Shaping a nanobody against Replication factor A protein 3

The surface in question is a mostly helical stretch near the C-terminus of Replication factor A protein 3 from Komagataella. The binder that covers it is a nanobody of 118 residues. All structures and binding effects here are computed, and none has been measured.

The target sequence is: MNAIRVDASVLGRFTTSPIKLIGKVVHHDSRTAQVESNGKVTVNLASERDEDLQNGYFYEFVGKVKDDGSVQEFSRTSMGNALDERALKVLVQQVHAHSELFY

The starting binder is: QVQLVEYGGGSVQAGGYLRLSCVASGSTSNIYLTGWYRQAPGKERELVASILSSGSTSYADSVKGRFTISRDNAKNTVYLQMNSLKPEDTAVYYCAALWLGSGFRLYWGQGTQVTVSS

Co-folded model of the target and the binder:
Amino acid sequence: MNAIRVDASVLGRFTTSPIKLIGKVVHHDSRTAQVESNGKVTVNLASERDEDLQNGYFYEFVGKVKDDGSVQEFSRTSMGNALDERALKVLVQQVHAHSELFY
Amino acid sequence: QVQLVEYGGGSVQAGGYLRLSCVASGSTSNIYLTGWYRQAPGKERELVASILSSGSTSYADSVKGRFTISRDNAKNTVYLQMNSLKPEDTAVYYCAALWLGSGFRLYWGQGTQVTVSS
């Protein structure tokens, strides 16, 4: 059961499976983060997590898409602050172009 | 840093063939995929074919059965064999590489012109 790599543009297609989302945190509080990932996504943060999010930093969130279009976080991994957002868009496009391997 | 250079463009008659090469130099061990894109005048750049580091390939519907992407890792080169060329294939062809190292980076070549005459 592998999480499917998504961004905001394809997120709504995968409401029944785990997803993984890399994006830049632009704002956060103790409950949510606003994440830029070829569009804006609200991520509902796990309540047991330390407040380690930094604005301007990229994270990979593993989670599930909720009915309201937000993501419920299961876990996250810091990806630093220097990812190329255009490269990330291409990565997501290519995952879905090779869907027989990644779904 | 990665640099990509395309070779093999040119002019051919419809029904003809060309083979494009994309030669990568620099930190090539972190290239996750290489793709060929094309851009006709007045149109957006579109994906034509891509190959992952795993060897998996994907093709646009408009080129399936006519174009073949392949890779020679020893030469850091990705090829696009273009057969049964049509005037609609006329475009500048660009090589792109998605680099996944300590970050994500997208590199483009400068492009090579392909012109197919009827």

Residues are numbered sequentially along each chain, not by an antibody scheme. Each design is made from the running best and compared with it. That role first falls to the starting binder, which has no reliable pose on the target, so its contacts are unknown.

Problem: Does Gly103Val, in the binder's CDR3 loop, improve predicted binding to the target?

Solution: No, it is roughly neutral. The binder still has no dependable pose with the larger side chain, and Gly103 stays.

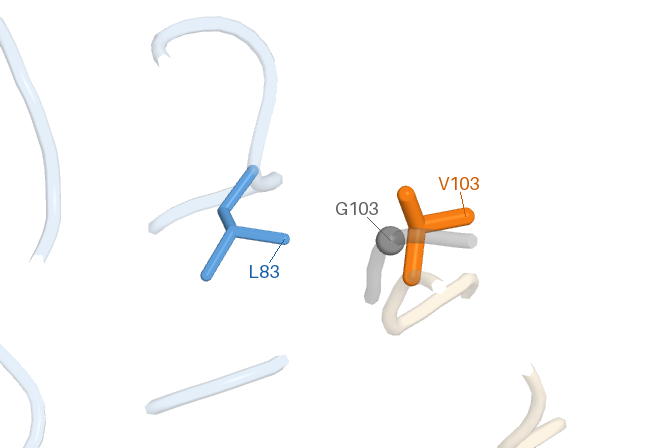
Gly103Val near target Leu83, with the old side chain in gray, the new one in orange and target residues in blue. Each close-up shows one of several predicted models, with close polar atoms joined by dashes; the discussion ignores those that don't recur across predictions.

Problem: If Tyr32Leu were made in CDR1, would predicted binding suffer?

Solution: No, it would hold steady. The leucine finds no lasting contact with the target, and the running best is unchanged.

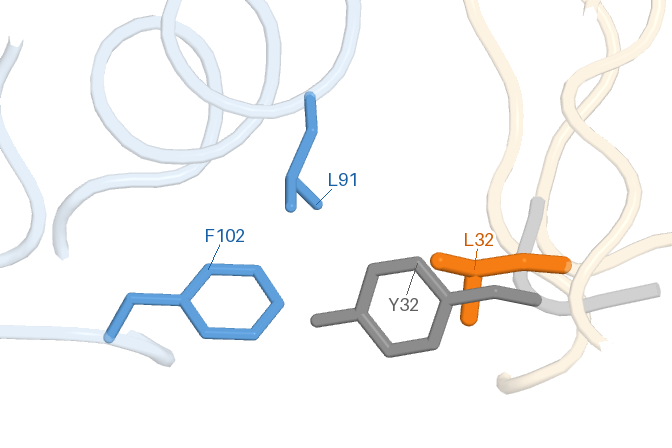
Tyr32Leu beside target Leu91 and Phe102.

Problem: Is Ser50Val, in CDR2, harmful or helpful to the modelled complex?

Solution: Harmful, so Ser50 stays. Valine gives up a hydroxyl that could form hydrogen bonds, but with neither version confidently placed, that explanation is a guess.

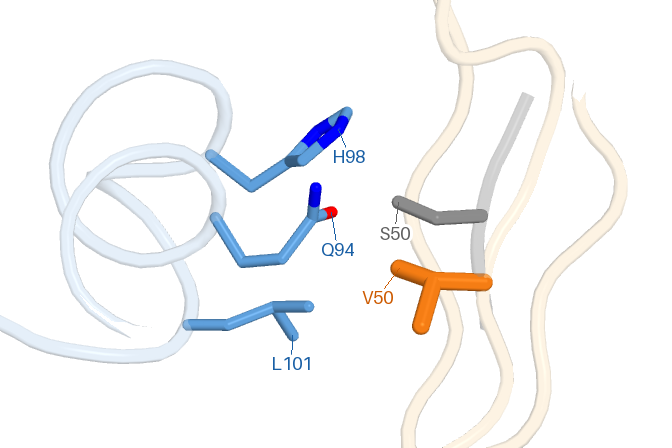
Ser50Val with target Gln94, His98 and Leu101.

Problem: Were the binder to carry Leu52Asp in CDR2, how would it fare relative to the running best?

Solution: Likely worse, and Leu52 is retained. A charge may be unwelcome in place of this greasy side chain, though there is no trustworthy pose to show why.

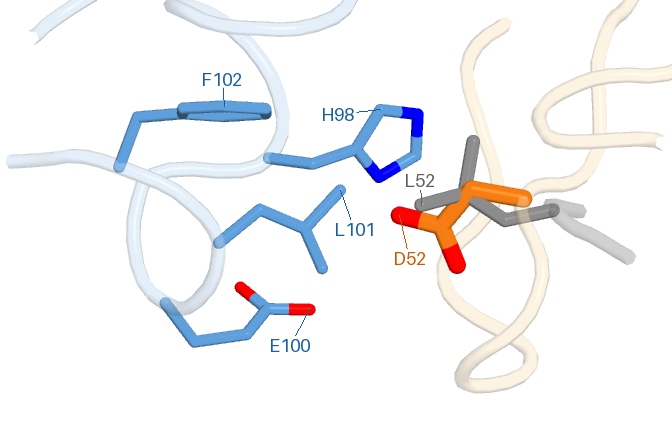
Leu52Asp with target His98, Glu100, Leu101 and Phe102.

Problem: Does Phe104Leu, in CDR3, bring about stronger predicted binding than that of the running best?

Solution: No, the two are about level. Trading the ring for a branched side chain leaves the pose unresolved, and the substitution is dropped.

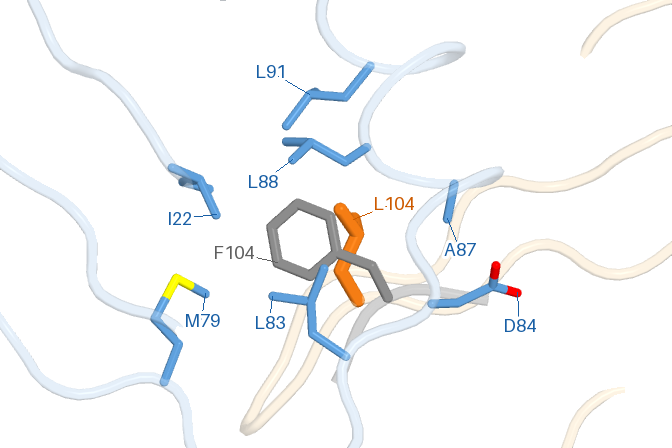
Phe104Leu among target residues including Ala87, Leu88 and Leu91.

Problem: Does Phe104Met, at the same position, improve predicted binding?

Solution: Yes, and it becomes the running best. The binder now settles into a pose, with Met104 against target Ala87, Leu88 and Leu91. Methionine is nonpolar like phenylalanine and leucine, but its flexible, unbranched chain may follow this patch of helix more closely.

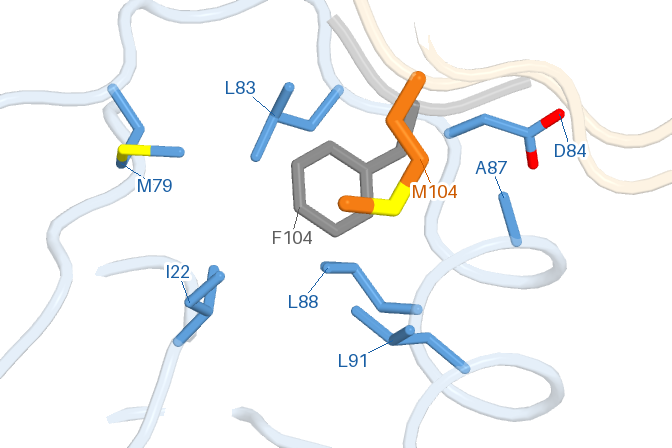
Phe104Met among target residues including Ala87, Leu88 and Leu91.

Problem: In this pose, binder Tyr32 only grazes target Phe102. If Tyr32Phe were made, would predicted binding suffer?

Solution: No, it would actually improve, and the substitution is carried forward. Phe32 packs against target Phe102. Losing the hydroxyl probably lets the ring sit more comfortably in nonpolar surroundings.

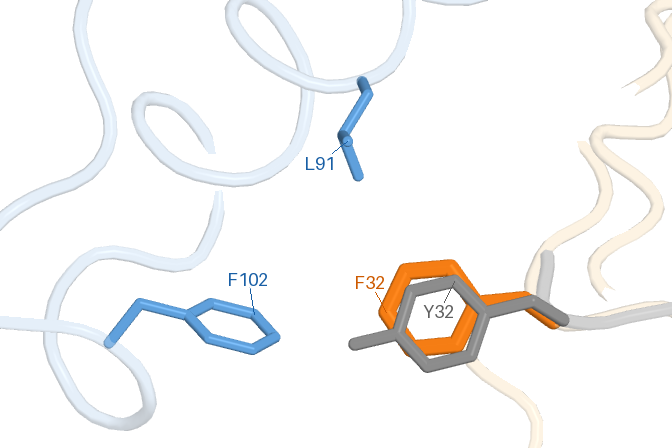
Tyr32Phe beside target Leu91 and Phe102.

Problem: Binder Met104 rests on target Ala87, Leu88 and Leu91. Is Met104Arg harmful or helpful to the modelled complex?

Solution: Very harmful, so Met104 stays. The binder no longer has a reliable pose. Arginine is long and flexible too, but it would presumably bury a charge among side chains that cannot compensate for it.

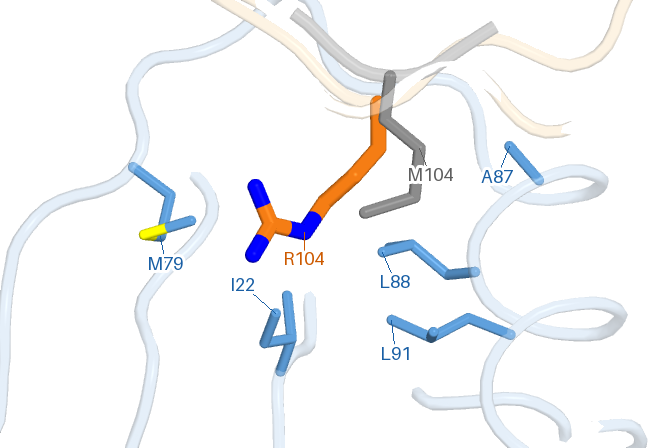
Met104Arg near target Ala87, Leu88 and Leu91.

Problem: In CDR2, Leu52 packs against target His98 and Phe102, while Thr57 just brushes His98. How would a binder carrying Leu52Ile/Thr57Val fare against the running best?

Solution: Likely on par, and neither substitution is kept. Ile52 holds the same contacts and adds target Leu101, while Val57 remains at the fringe. Both roughly preserve side-chain size, which may be why the extra contact comes with no clear gain.

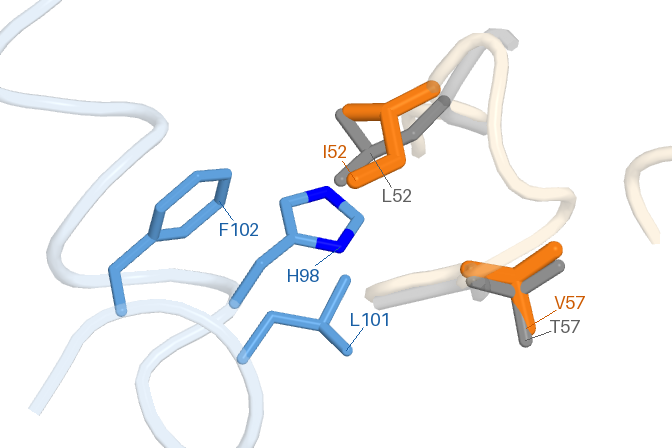
Leu52Ile/Thr57Val with target His98, Leu101 and Phe102.

Problem: Binder Leu33, in CDR1, lies against target Gln94. Ser58, in CDR2, touches target Ala97 and His98 and hydrogen bonds to the Ala97 backbone. Does Leu33Val/Ser58Tyr bring about stronger predicted binding?

Solution: Yes, much stronger, and both enter the running best. Val33 still meets Gln94, and Tyr58 packs on Ala97 and His98 without the hydrogen bond. A broad ring may cover that surface better, or the smaller valine may ease the fit. Since they arrive together, neither can be given the credit.

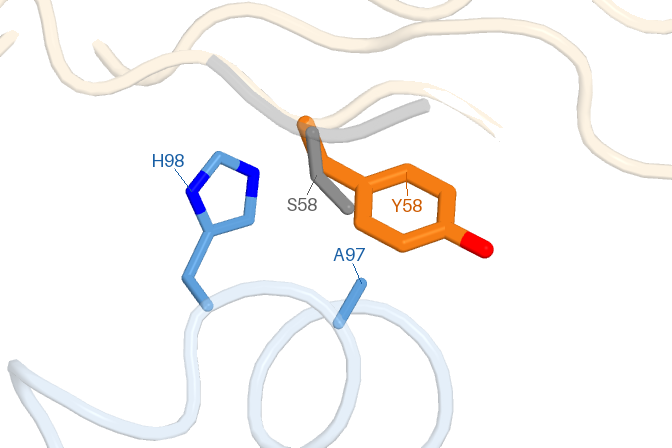
Ser58Tyr, one substitution of the pair, with target Ala97 and His98.

Problem: Binder Phe32 now contacts target Leu91 and Phe102. Does Phe32Leu improve predicted binding?

Solution: No, it makes binding worse, and Phe32 stays. Leucine loses Phe102 and only skims Leu91. It also did no better than tyrosine earlier, suggesting that this position benefits from both the reach of a ring and a nonpolar tip.

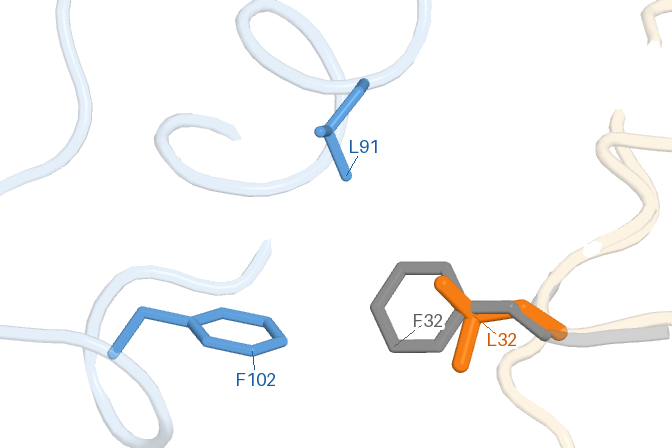
Phe32Leu beside target Leu91 and Phe102.

Problem: The binder's Leu98, in CDR3, sits against target Ala87 and Leu91. If Leu98Gly were made, would predicted binding suffer?

Solution: Yes, badly, so Leu98 is retained. The model can no longer place the binder with confidence. Glycine probably leaves a gap in the nonpolar packing, and it may loosen the loop as well.

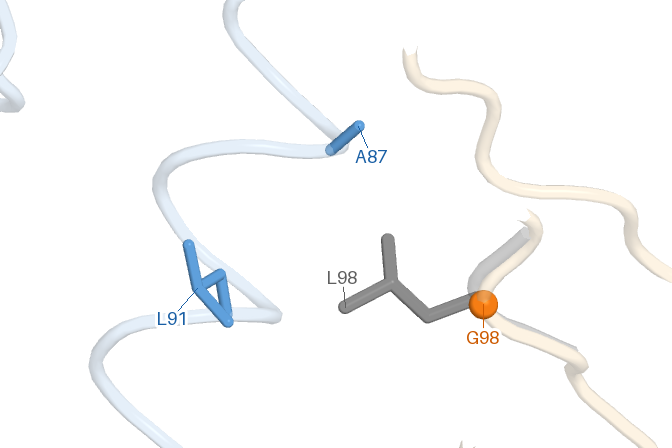
Leu98Gly overlaid on the earlier design's pose, with target Ala87 and Leu91.

Problem: Binder Leu52 packs on target His98 and Phe102, and binder Leu98 on target Ala87 and Leu91. Is Leu52Ala/Leu98Glu harmful or helpful to the modelled complex?

Solution: Strongly harmful, and the pair is discarded. Ala52 keeps His98 but loses Phe102, while Glu98 still lies against Ala87 and Leu91. Elsewhere, binder Tyr37 loses its hydrogen bond to target Gln93, binder Leu106 leaves target Arg86, and binder Ser56 leaves target Leu101 while gaining a backbone hydrogen bond with target His98. Lost packing and a charge on a nonpolar patch could both contribute, but their shares cannot be separated.

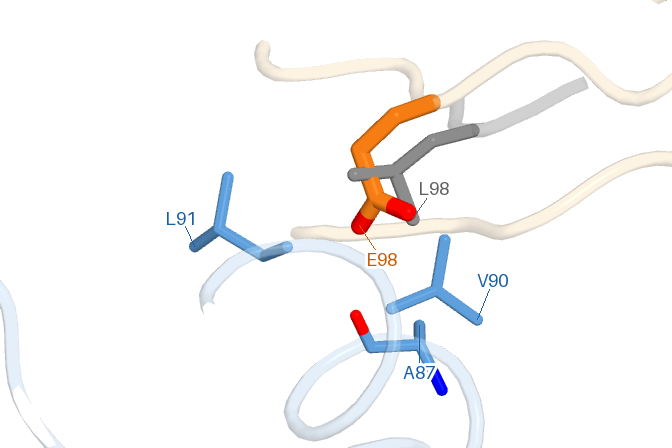
Leu98Glu, one substitution of the pair, with target Ala87, Val90 and Leu91.

Problem: Binder Met104 still covers target Ala87, Leu88 and Leu91. Were the binder to carry Met104Phe, restoring the original residue, how would it fare?

Solution: Likely worse than the running best, which keeps its methionine. The ring reaches Leu88 and Leu91 but misses Ala87. This again suggests that shape matters here as well as greasiness.

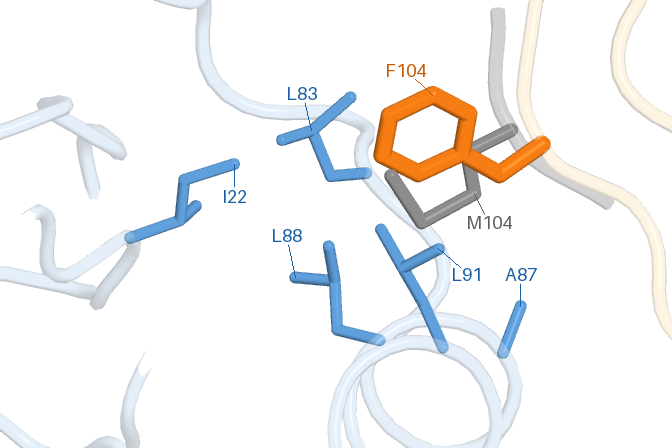
Met104Phe among target residues including Ala87, Leu88 and Leu91.

Problem: Binder Thr57 makes only glancing contact with target His98. Does Thr57Glu bring about stronger predicted binding?

Solution: No, it about matches the running best, and Thr57 stays. Glutamate touches His98 just as lightly. Its charge can probably remain in water at this edge of the interface.

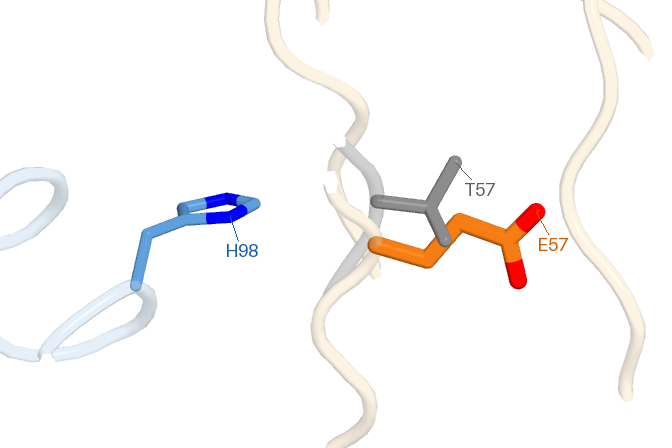
Thr57Glu near target His98.

Problem: Binder Leu98 lies on target Ala87 and Leu91. Does Leu98Asp improve predicted binding?

Solution: No, it makes binding far worse, and it is not kept. No dependable pose remains. Aspartate is close to leucine in shape but charged, so together with glycine it suggests that this position needs nonpolar bulk.

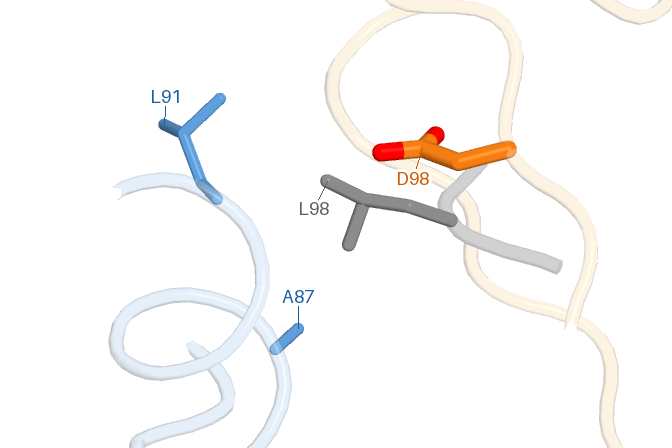
Leu98Asp with target Ala87 and Leu91.

The best design overall carries Tyr32Phe/Leu33Val/Ser58Tyr/Phe104Met. It is predicted to bind far better than the starting binder, although confidence in its modelled interface is only moderate.

Its sequence is: QVQLVEYGGGSVQAGGYLRLSCVASGSTSNIFVTGWYRQAPGKERELVASILSSGSTYYADSVKGRFTISRDNAKNTVYLQMNSLKPEDTAVYYCAALWLGSGMRLYWGQGTQVTVSS

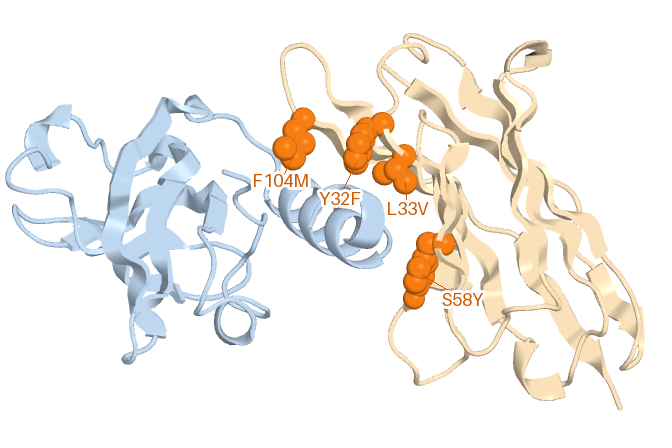
The final complex, with the target in pale blue, the binder in pale orange and the side chains that differ from the start as orange spheres.

What the predictions favor on this target is well-fitted nonpolar cover for Ala87, Leu88, Leu91 and Phe102. On the binder, that means leucine at 98, flexible methionine at 104 and a phenylalanine ring at 32. Position 52 suits a sizeable nonpolar side chain against target His98 and Phe102. Val33 and Tyr58 are favored as a pair, facing target Gln94, Ala97 and His98.

The modelled interface also has a polar part. Binder Ser50 hydrogen bonds to target Gln94 and His98, which may explain why valine fares worse there. Binder Tyr37 bonds to target Gln93 and Gln94, and binder Ser56 to target His98, while binder Leu47 and Leu106 add packing, though none of these was varied.

The predictions argue against aspartate at binder positions 52 and 98, arginine at 104, and smaller side chains such as leucine at 32 or glycine at 98. Peripheral position 57 tolerates a charge but shows no gain from it.